Interviewer: The target is a bacterial peptidyl-prolyl cis-trans isomerase: MLKTITAAAVLLFASQAVAADLKIEDLEVGTGATATPGSTVTVDYTGWLEDGTKFDSSLDRNDPFTFQLGAGRVIKGWDQGIEGMKEGGVRKLTIPPEMAYGNRAVGGGLIPANSTLIFEVELHDVDK

The starting minibinder is: MTEEQKKVYLMIQRKQVRLEFASDTFDNNTSNVERVKLAKKMRKTAKEKGAFIDEFIRLLEES

Folding the sequences together gives this model.
């Protein structure tokens, strides 16, 4: 009967976003303590859009950033992407919008809605 | 806009990114001690943004 057509029509009306994966690249592997959920970590970072626009850097302010890992204090791509880093390490994180700011534009549109963010993160210290 | 005006406007936008980042942290909340620390950082960033806005106005009025 035509019941299958109704299910197909529903699928045709459903807009499904294919979630991009968090990309983690170890540029340098550290030798010190490992960052685990609950650790207090101190990092330097620089963030760019895919087109190369720099939107923030702790290095420009000489102000390393300290936060509790895995506590939702930062975007999801950071909580997941920094986990497992060792002190002295550097990671490049390519973060899909779903793990960053999603549909929200930030900085008066400096970061447009649905932006993929690229970070380089250097882990200086892990304090458990 | 002139190149100088664009550069100052970019600084305003970067300070706004910092404020929104701090605001998001506030929503995922911790102790009042940490809230005060974050709010002080937000106040400092807001003052810096204000200074860039003042400069932007000056540049616009000169052009």
């Amino acid at each position: 009967m035509l019941k299958t057509i109704t299910a197909a029509a529903v699928l045709l009306f459903a807009s499904q976003a294919v979630a991009a994966d968090l990309k983690i690249e170890d540029l340098e592997v550290g030798t010190g303590a490992t960052a685990t959920p609950g650790s207090t970590v101190t990092v330097d970072y620089t963030g760019w859009l895919e087109d190369g626009t720099k939107f923030d850097s702790s290095l420009d302010r000489n102000d390393p950033f300290t936060f509790q890992l895995g506590a939702g204090r930062v975007i999801k791509g950071w909580d997941q992407g920094i986990e497992g880093m060792k002190e002295g390490g550097v990671r490049k994180l390519t973060i899909p919008p779903e793990m960053a700011y999603g549909n929200r534009a930030v900085g008066g549109g400096l970061i447009p809605a649905n932006s993929t963010l690229i970070f380089e993160v250097e882990l200086h210290d892990v304090d458990k | 806009m002139t190149e100088e005006q664009k550069k100052v406007y970019l600084m305003i936008q970067r300070k706004q990114v910092r404020l929104e980042f701090a605001s998001d942290t506030f929503d995922n909340n911790t102790s009042n001690v940490e809230r005060v620390k974050l709010a002080k950082k937000m106040r400092k960033t807001a003052k810096e943004k204000g200074a860039f806005i003042d400069e932007f106005i000056r540049l616009l009025e000169e052009s």

Designer: Every structure and every effect on binding described here comes from computation, not from experiment.

Interviewer: The first step makes two replacements in the binder's first helix, Q13A and E20A. Q13 rests on the target's L110, while E20 lies against its V106 and hydrogen-bonds to its G107 backbone. What happens?

Designer: Predicted affinity falls sharply, and no reliable bound structure emerges. Alanine is short and has no side-chain hydrogen bonds to offer, so the helix probably loses its hold on that target loop.

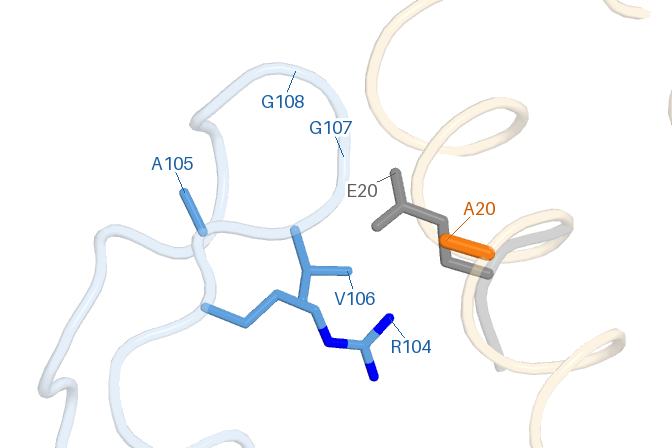
E20A laid onto the earlier design's pose near R104, V106 and G107, with the old side chain gray, the new one orange and target residues blue. Dashes in these pictures mark polar contacts in a single prediction; a bond that most other predictions lack is treated as absent in the text.

Interviewer: What about F21M, in the same helix? The phenylalanine touches the target's F65 and V74.

Designer: Predicted affinity rises, making this the running best. M21 meets the target's Y45 instead, and binder N29 gains a hydrogen bond and packing with target R73. Flexible methionine may fit this aromatic patch more easily than a rigid ring.

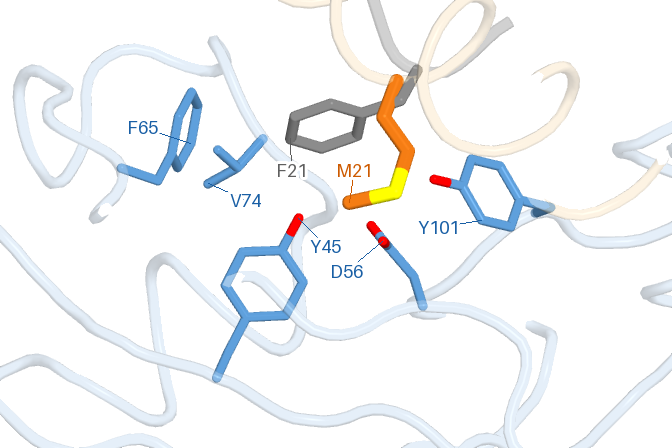
F21M among target residues Y45, F65 and V74.

Interviewer: Next come R18Y and E20I. R18, also in the first helix, leans on the target's similarly charged R61. E20 now adds a salt bridge with target R104 to its earlier contacts.

Designer: The pair is much less likely to bind, by the model, which cannot place it with confidence. Isoleucine cannot supply E20's salt bridge or hydrogen bond, a plausible cause, though this step cannot separate the replacements.

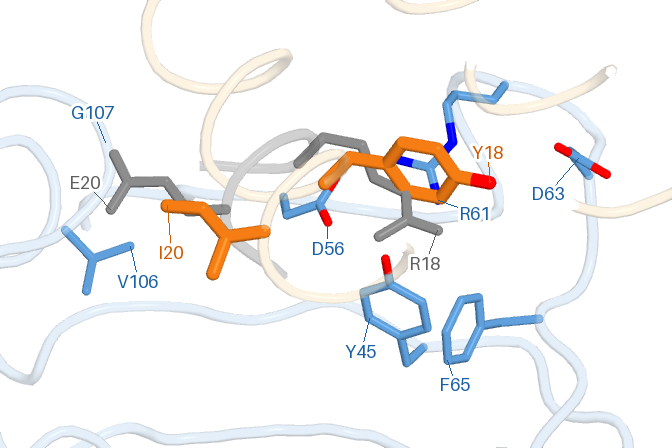
R18Y and E20I with target residues D56, R61, V106 and G107.

Interviewer: And Q16S with M21W? Along that helix, Q16 touches the target's G107, and M21 its Y45.

Designer: That is a far poorer predicted binder, with no trustworthy pose. Tryptophan may be too bulky for the space, or serine too short to reach the loop.

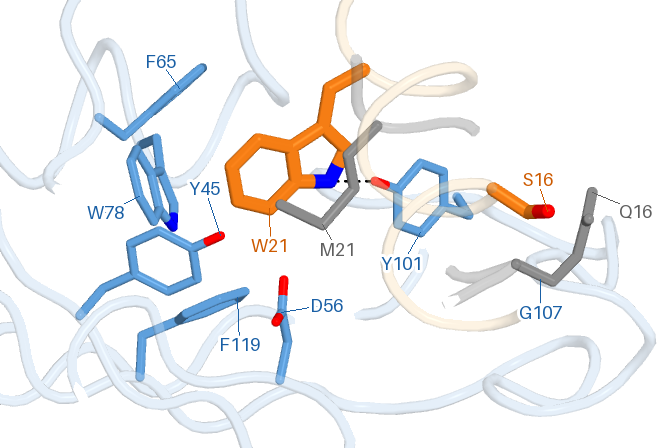
M21W and Q16S near target residues Y45, F65, W78 and G107.

Interviewer: Take R14K and N29P. R14, in the first helix, lies against the target's K54 and F55 and hydrogen-bonds to the K54 backbone. N29, in the binder's loop, packs and hydrogen-bonds with target R73.

Designer: Predicted affinity is lower. K14 keeps only the F55 contact, P29 just grazes R73, and binder N28 loses contacts with target G72 and R73. Lysine preserves the charge but not the hydrogen bond, and proline may distort the loop.

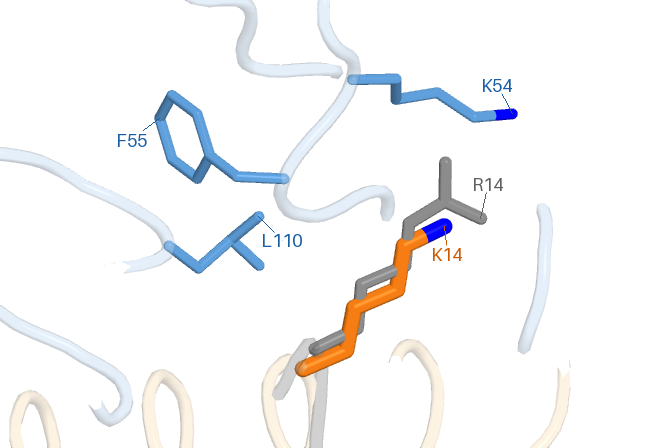
R14K beside target residues K54, F55 and L110.

Interviewer: Suppose R14N gives up the same arginine, together with T25A. T25, late in the first helix, hydrogen-bonds to the target's R73 backbone.

Designer: Predicted affinity falls a long way, and the binding position becomes uncertain. Asparagine lacks arginine's reach and alanine lacks threonine's hydroxyl, so two backbone anchors may go at once.

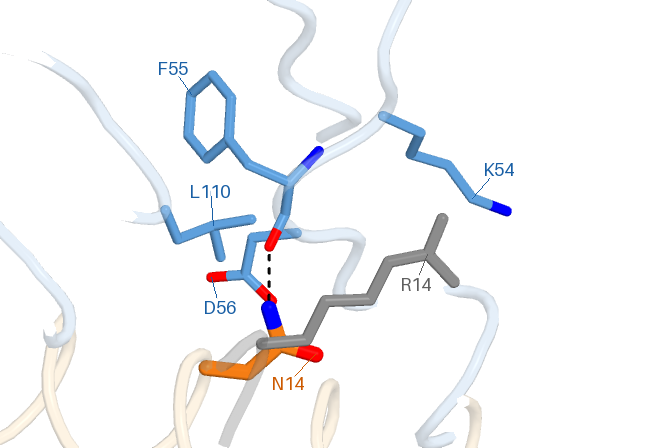
R14N with target residues K54, F55 and D56.

Interviewer: How do E20D and D24R fare? These acids sit a helical turn apart, and both form salt bridges with the target's R104.

Designer: The variant is a much poorer predicted binder. D20 still reaches target V106 and G107, but neither salt bridge survives, and R24 lies against target R73, V74 and I75. The binder also loses N29's hydrogen bond to R73 and K41's salt bridge with target D63. Shortening one acid and reversing the other charge probably suits this arginine-flanked region badly.

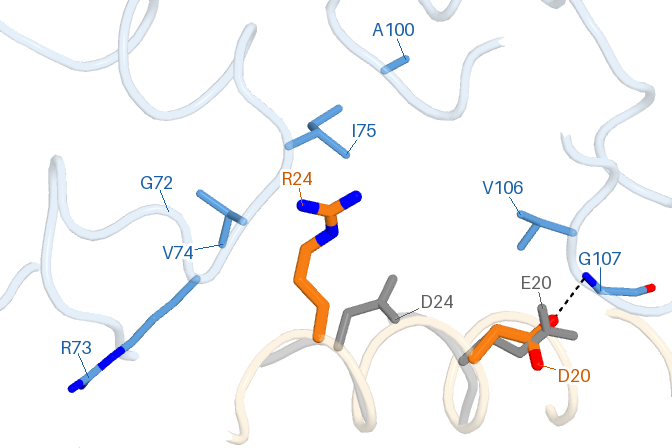
E20D and D24R near target residues R73, V74, I75 and V106.

Interviewer: Then M11E and Q16M, both in the first helix. M11 has no lasting target contact, and Q16 touches the target's G107.

Designer: By the model, it is far less likely to bind, and no convincing complex forms. Q16's polar tip may matter, or the new charge may disturb the binder itself, but the contacts don't settle it.

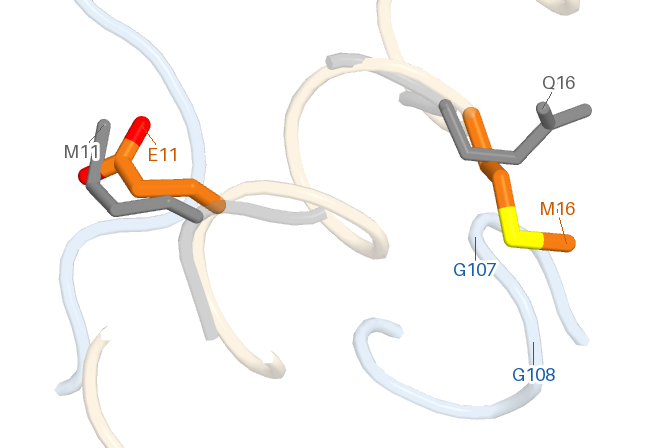
Q16M and M11E with target residues G107 and G108.

Interviewer: What does R18Y do alone, replacing the arginine that rests on the target's R61?

Designer: Predicted affinity is essentially unchanged, so R18 stays. Y18 also rests on R61, without the like charge. Binder M21 gains target F65, while N28 and N29 lose some packing, so the effects may cancel. This points to E20I as the main trouble in the earlier pairing.

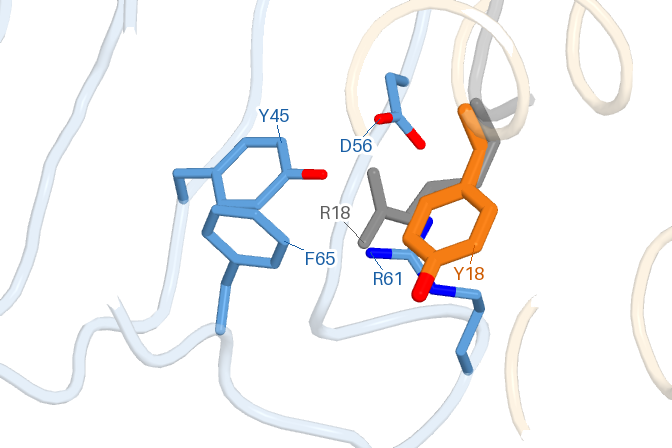
R18Y among target residues Y45, D56, R61 and F65.

Interviewer: Consider Q13L and N28H. Q13 touches the target's L110 and now hydrogen-bonds to its G108 backbone. N28, ending the first helix, packs and hydrogen-bonds with target G72 and R73.

Designer: Predicted affinity is far lower, with no dependable pose. Both amides bond to target backbone. Leucine cannot do that, and histidine has a different shape, so either could be responsible.

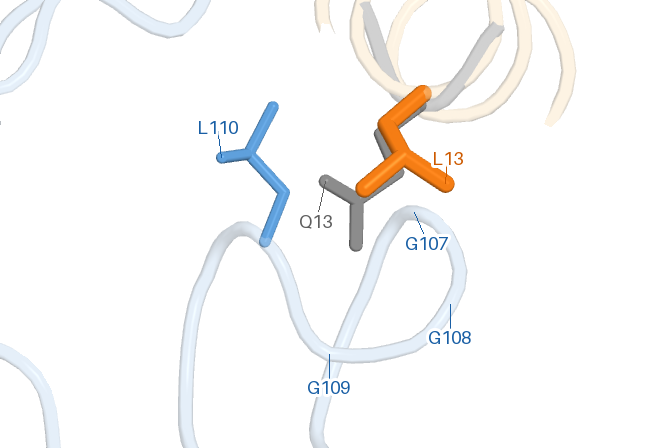
Q13L near target residues G108, G109 and L110.

Interviewer: And N29L, where the loop asparagine hydrogen-bonds to the target's R73 and lies against it?

Designer: It is a better predicted binder and becomes the running best. L29 keeps the packing without the hydrogen bond. Elsewhere, binder R18 regains a hydrogen bond to target Y45 and a salt bridge with D56, and M21 meets target F55. The benefit may come from a small shift in how the helix sits.

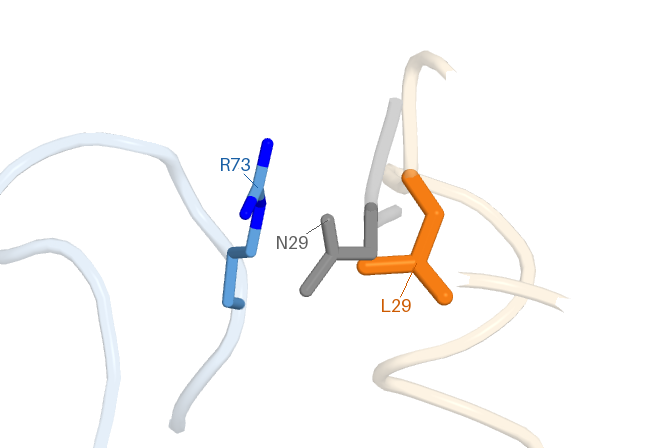
N29L beside target residue R73.

Interviewer: What of V17L? This first-helix valine nestles against the target's V106, G107, L110 and I111.

Designer: Predicted affinity holds about level, and valine stays. L17 keeps V106 and I111, trading the other two for target F55, while binder R18 loses its links to Y45 and D56. This hydrophobic patch seems to accept either side chain.

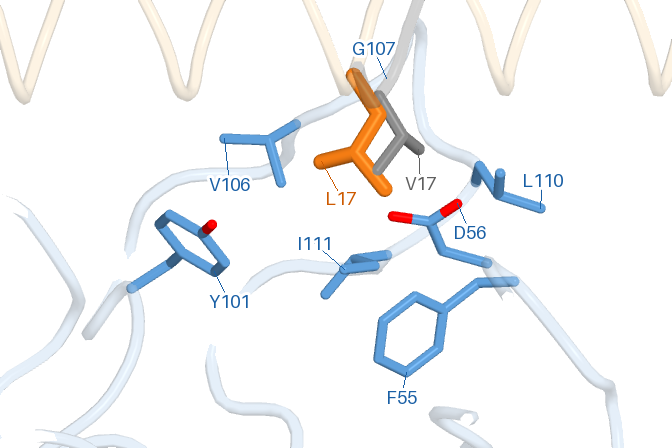
V17L among target residues F55, V106, L110 and I111.

Interviewer: Now R14L with E20L. R14 holds the target's K54 and F55, and E20 its V106 and G107.

Designer: Predicted affinity falls steeply, and the model finds no secure placement. Leucine can pack, but it cannot replace either side chain's hydrogen bond to target backbone, which probably matters.

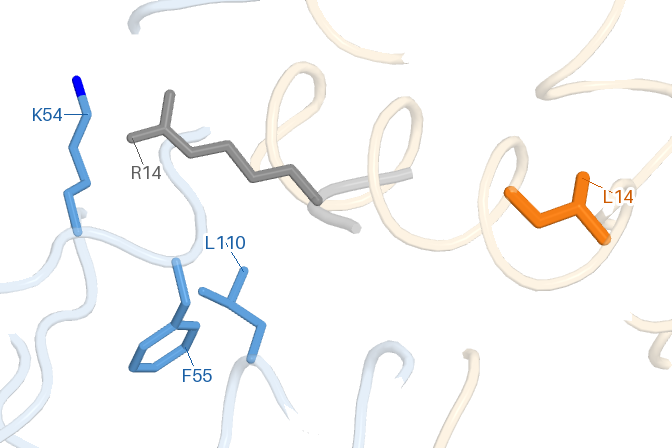
R14L laid onto the earlier design's pose, near target residues K54 and F55.

Interviewer: R18Y comes up again, with L29S. Here R18 contacts the target's Y45, D56 and R61, and L29 its R73.

Designer: This one is more likely to bind, by the model, and both replacements enter the running best. Y18 keeps only R61, and S29 still touches R73. Binder M21 moves from target F55 to Y45 and F65, while V17 exchanges G107 for F55. Repacking and the removal of a like charge may help, but R18Y alone was neutral earlier, so neither replacement can take sole credit.

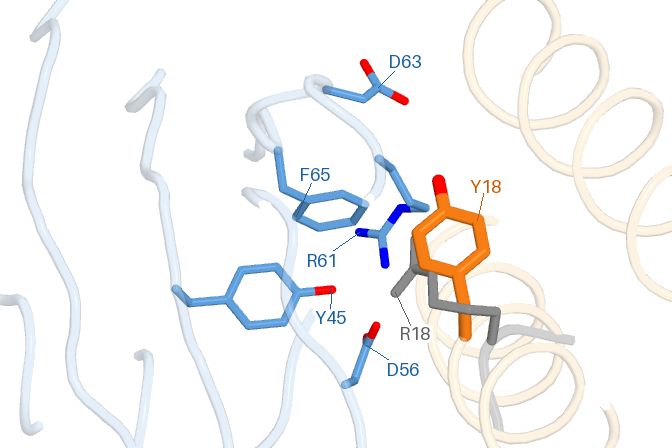
R18Y with target residues Y45, D56, R61 and F65.

Interviewer: How about V36I, in the second helix, where the valine makes no steady contact with the target?

Designer: Predicted affinity hardly moves, and V36 remains. Isoleucine makes no steady contact either, as expected for a small change away from the interface.

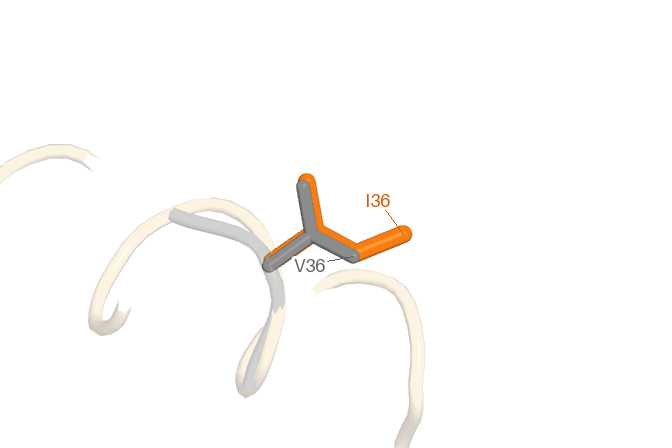
V36I, with no target residue close enough to draw.

Interviewer: Next are E20Y and T30L. E20 engages the target's R104, V106 and G107, and T30, in the binder's loop, hydrogen-bonds to target R73.

Designer: Together they give a far poorer predicted binder, whose pose is unresolved. Tyrosine removes the negative charge and leucine the hydroxyl, probably costing links to both target arginines.

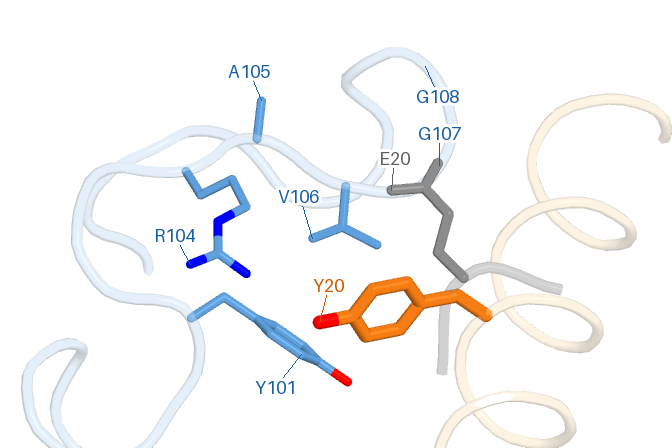
E20Y near target residues Y101, R104, V106 and G107.

Interviewer: And K40R, at a second-helix lysine with no regular target contact?

Designer: It is about as likely to bind, by the model, so K40 stays. Arginine keeps the charge and likewise finds no lasting partner on the target.

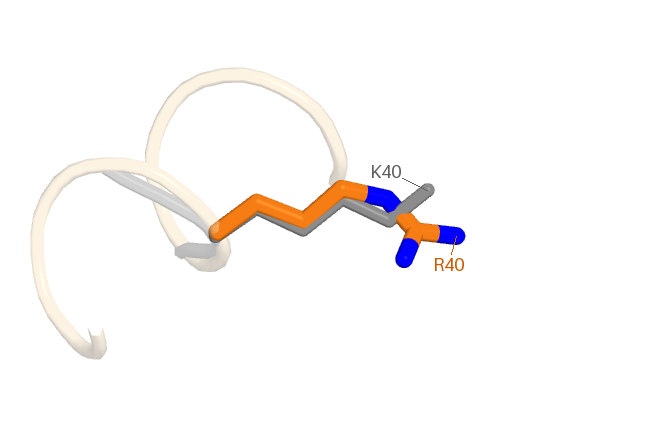
K40R, with no target residue near enough to show.

Interviewer: What follows from E20M and D24N, replacing the two acids that pair with the target's R104?

Designer: Predicted affinity is much lower. M20 lies against target Y101, R104 and V106, while N24 only brushes R73 and Y101. Both salt bridges and the G107 hydrogen bond are gone, and nonpolar packing apparently cannot compensate.

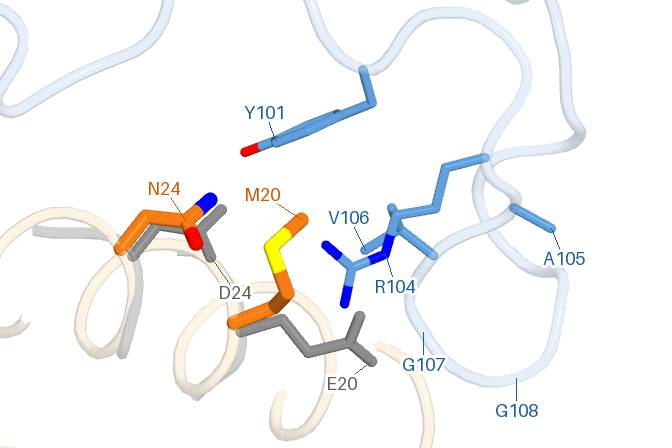
E20M and D24N among target residues Y101, R104, V106 and G107.

Interviewer: Take A22L and L38I. A22, in the first helix, has no steady target contact, and L38, in the second, touches the target's F65.

Designer: Predicted affinity rises, giving a new running best. L22 grazes F65 and I38 keeps that contact, though binder T25 and K41 lose some contacts. The pair may fit more snugly around F65, but the contacts don't clearly explain the gain.

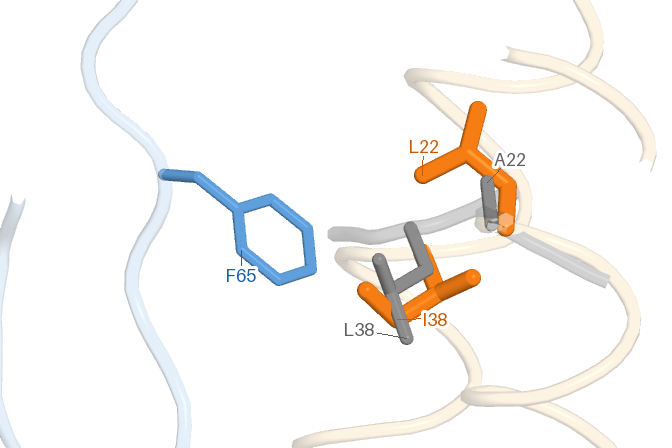
L38I and A22L beside target residue F65.

Interviewer: Which design is best overall?

Designer: That one, carrying R18Y, F21M, A22L, N29S and L38I relative to the start. It is a far better predicted binder, with a confidently modelled interface.

Its sequence is: MTEEQKKVYLMIQRKQVYLEMLSDTFDNSTSNVERVKIAKKMRKTAKEKGAFIDEFIRLLEES

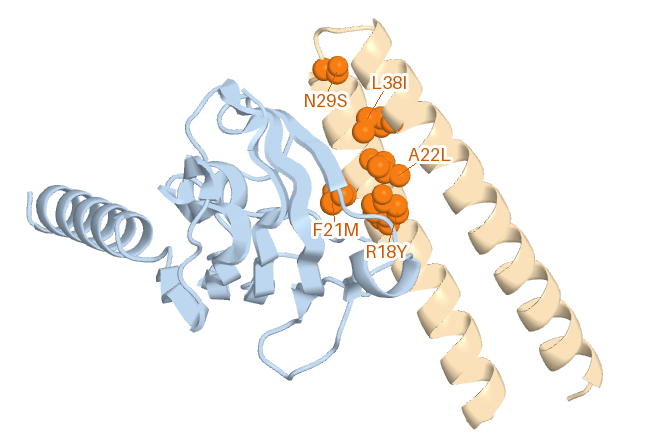
The final complex, with the target pale blue, the binder pale orange and side chains that differ from the start as orange spheres.

Interviewer: So what does this target want from a binder?

Designer: The predictions favor a helix with a hydrophobic center and polar anchors around it. Valine or leucine at binder position 17 covers the target's F55, V106 and I111, and flexible M21 meets its Y45 and F65, with I38 also against F65. Position 18 accepts tyrosine or arginine beside target R61, and position 29 does not seem to need a hydrogen bond.

They also favor keeping acids at binder positions 20 and 24 for target R104, with E34 pairing with target R73 and K41 with target D63. Binder Q13, R14, E20, T25 and N28 supply hydrogen bonds to target backbone, while Q16 touches G107 and T30 bonds to R73.

Avoid stripping those polar groups or shortening their reach, and be wary of tryptophan at 21 or proline at 29. These warnings come from paired replacements, so individual blame is uncertain, but every variant that replaces E20 is a far poorer predicted binder.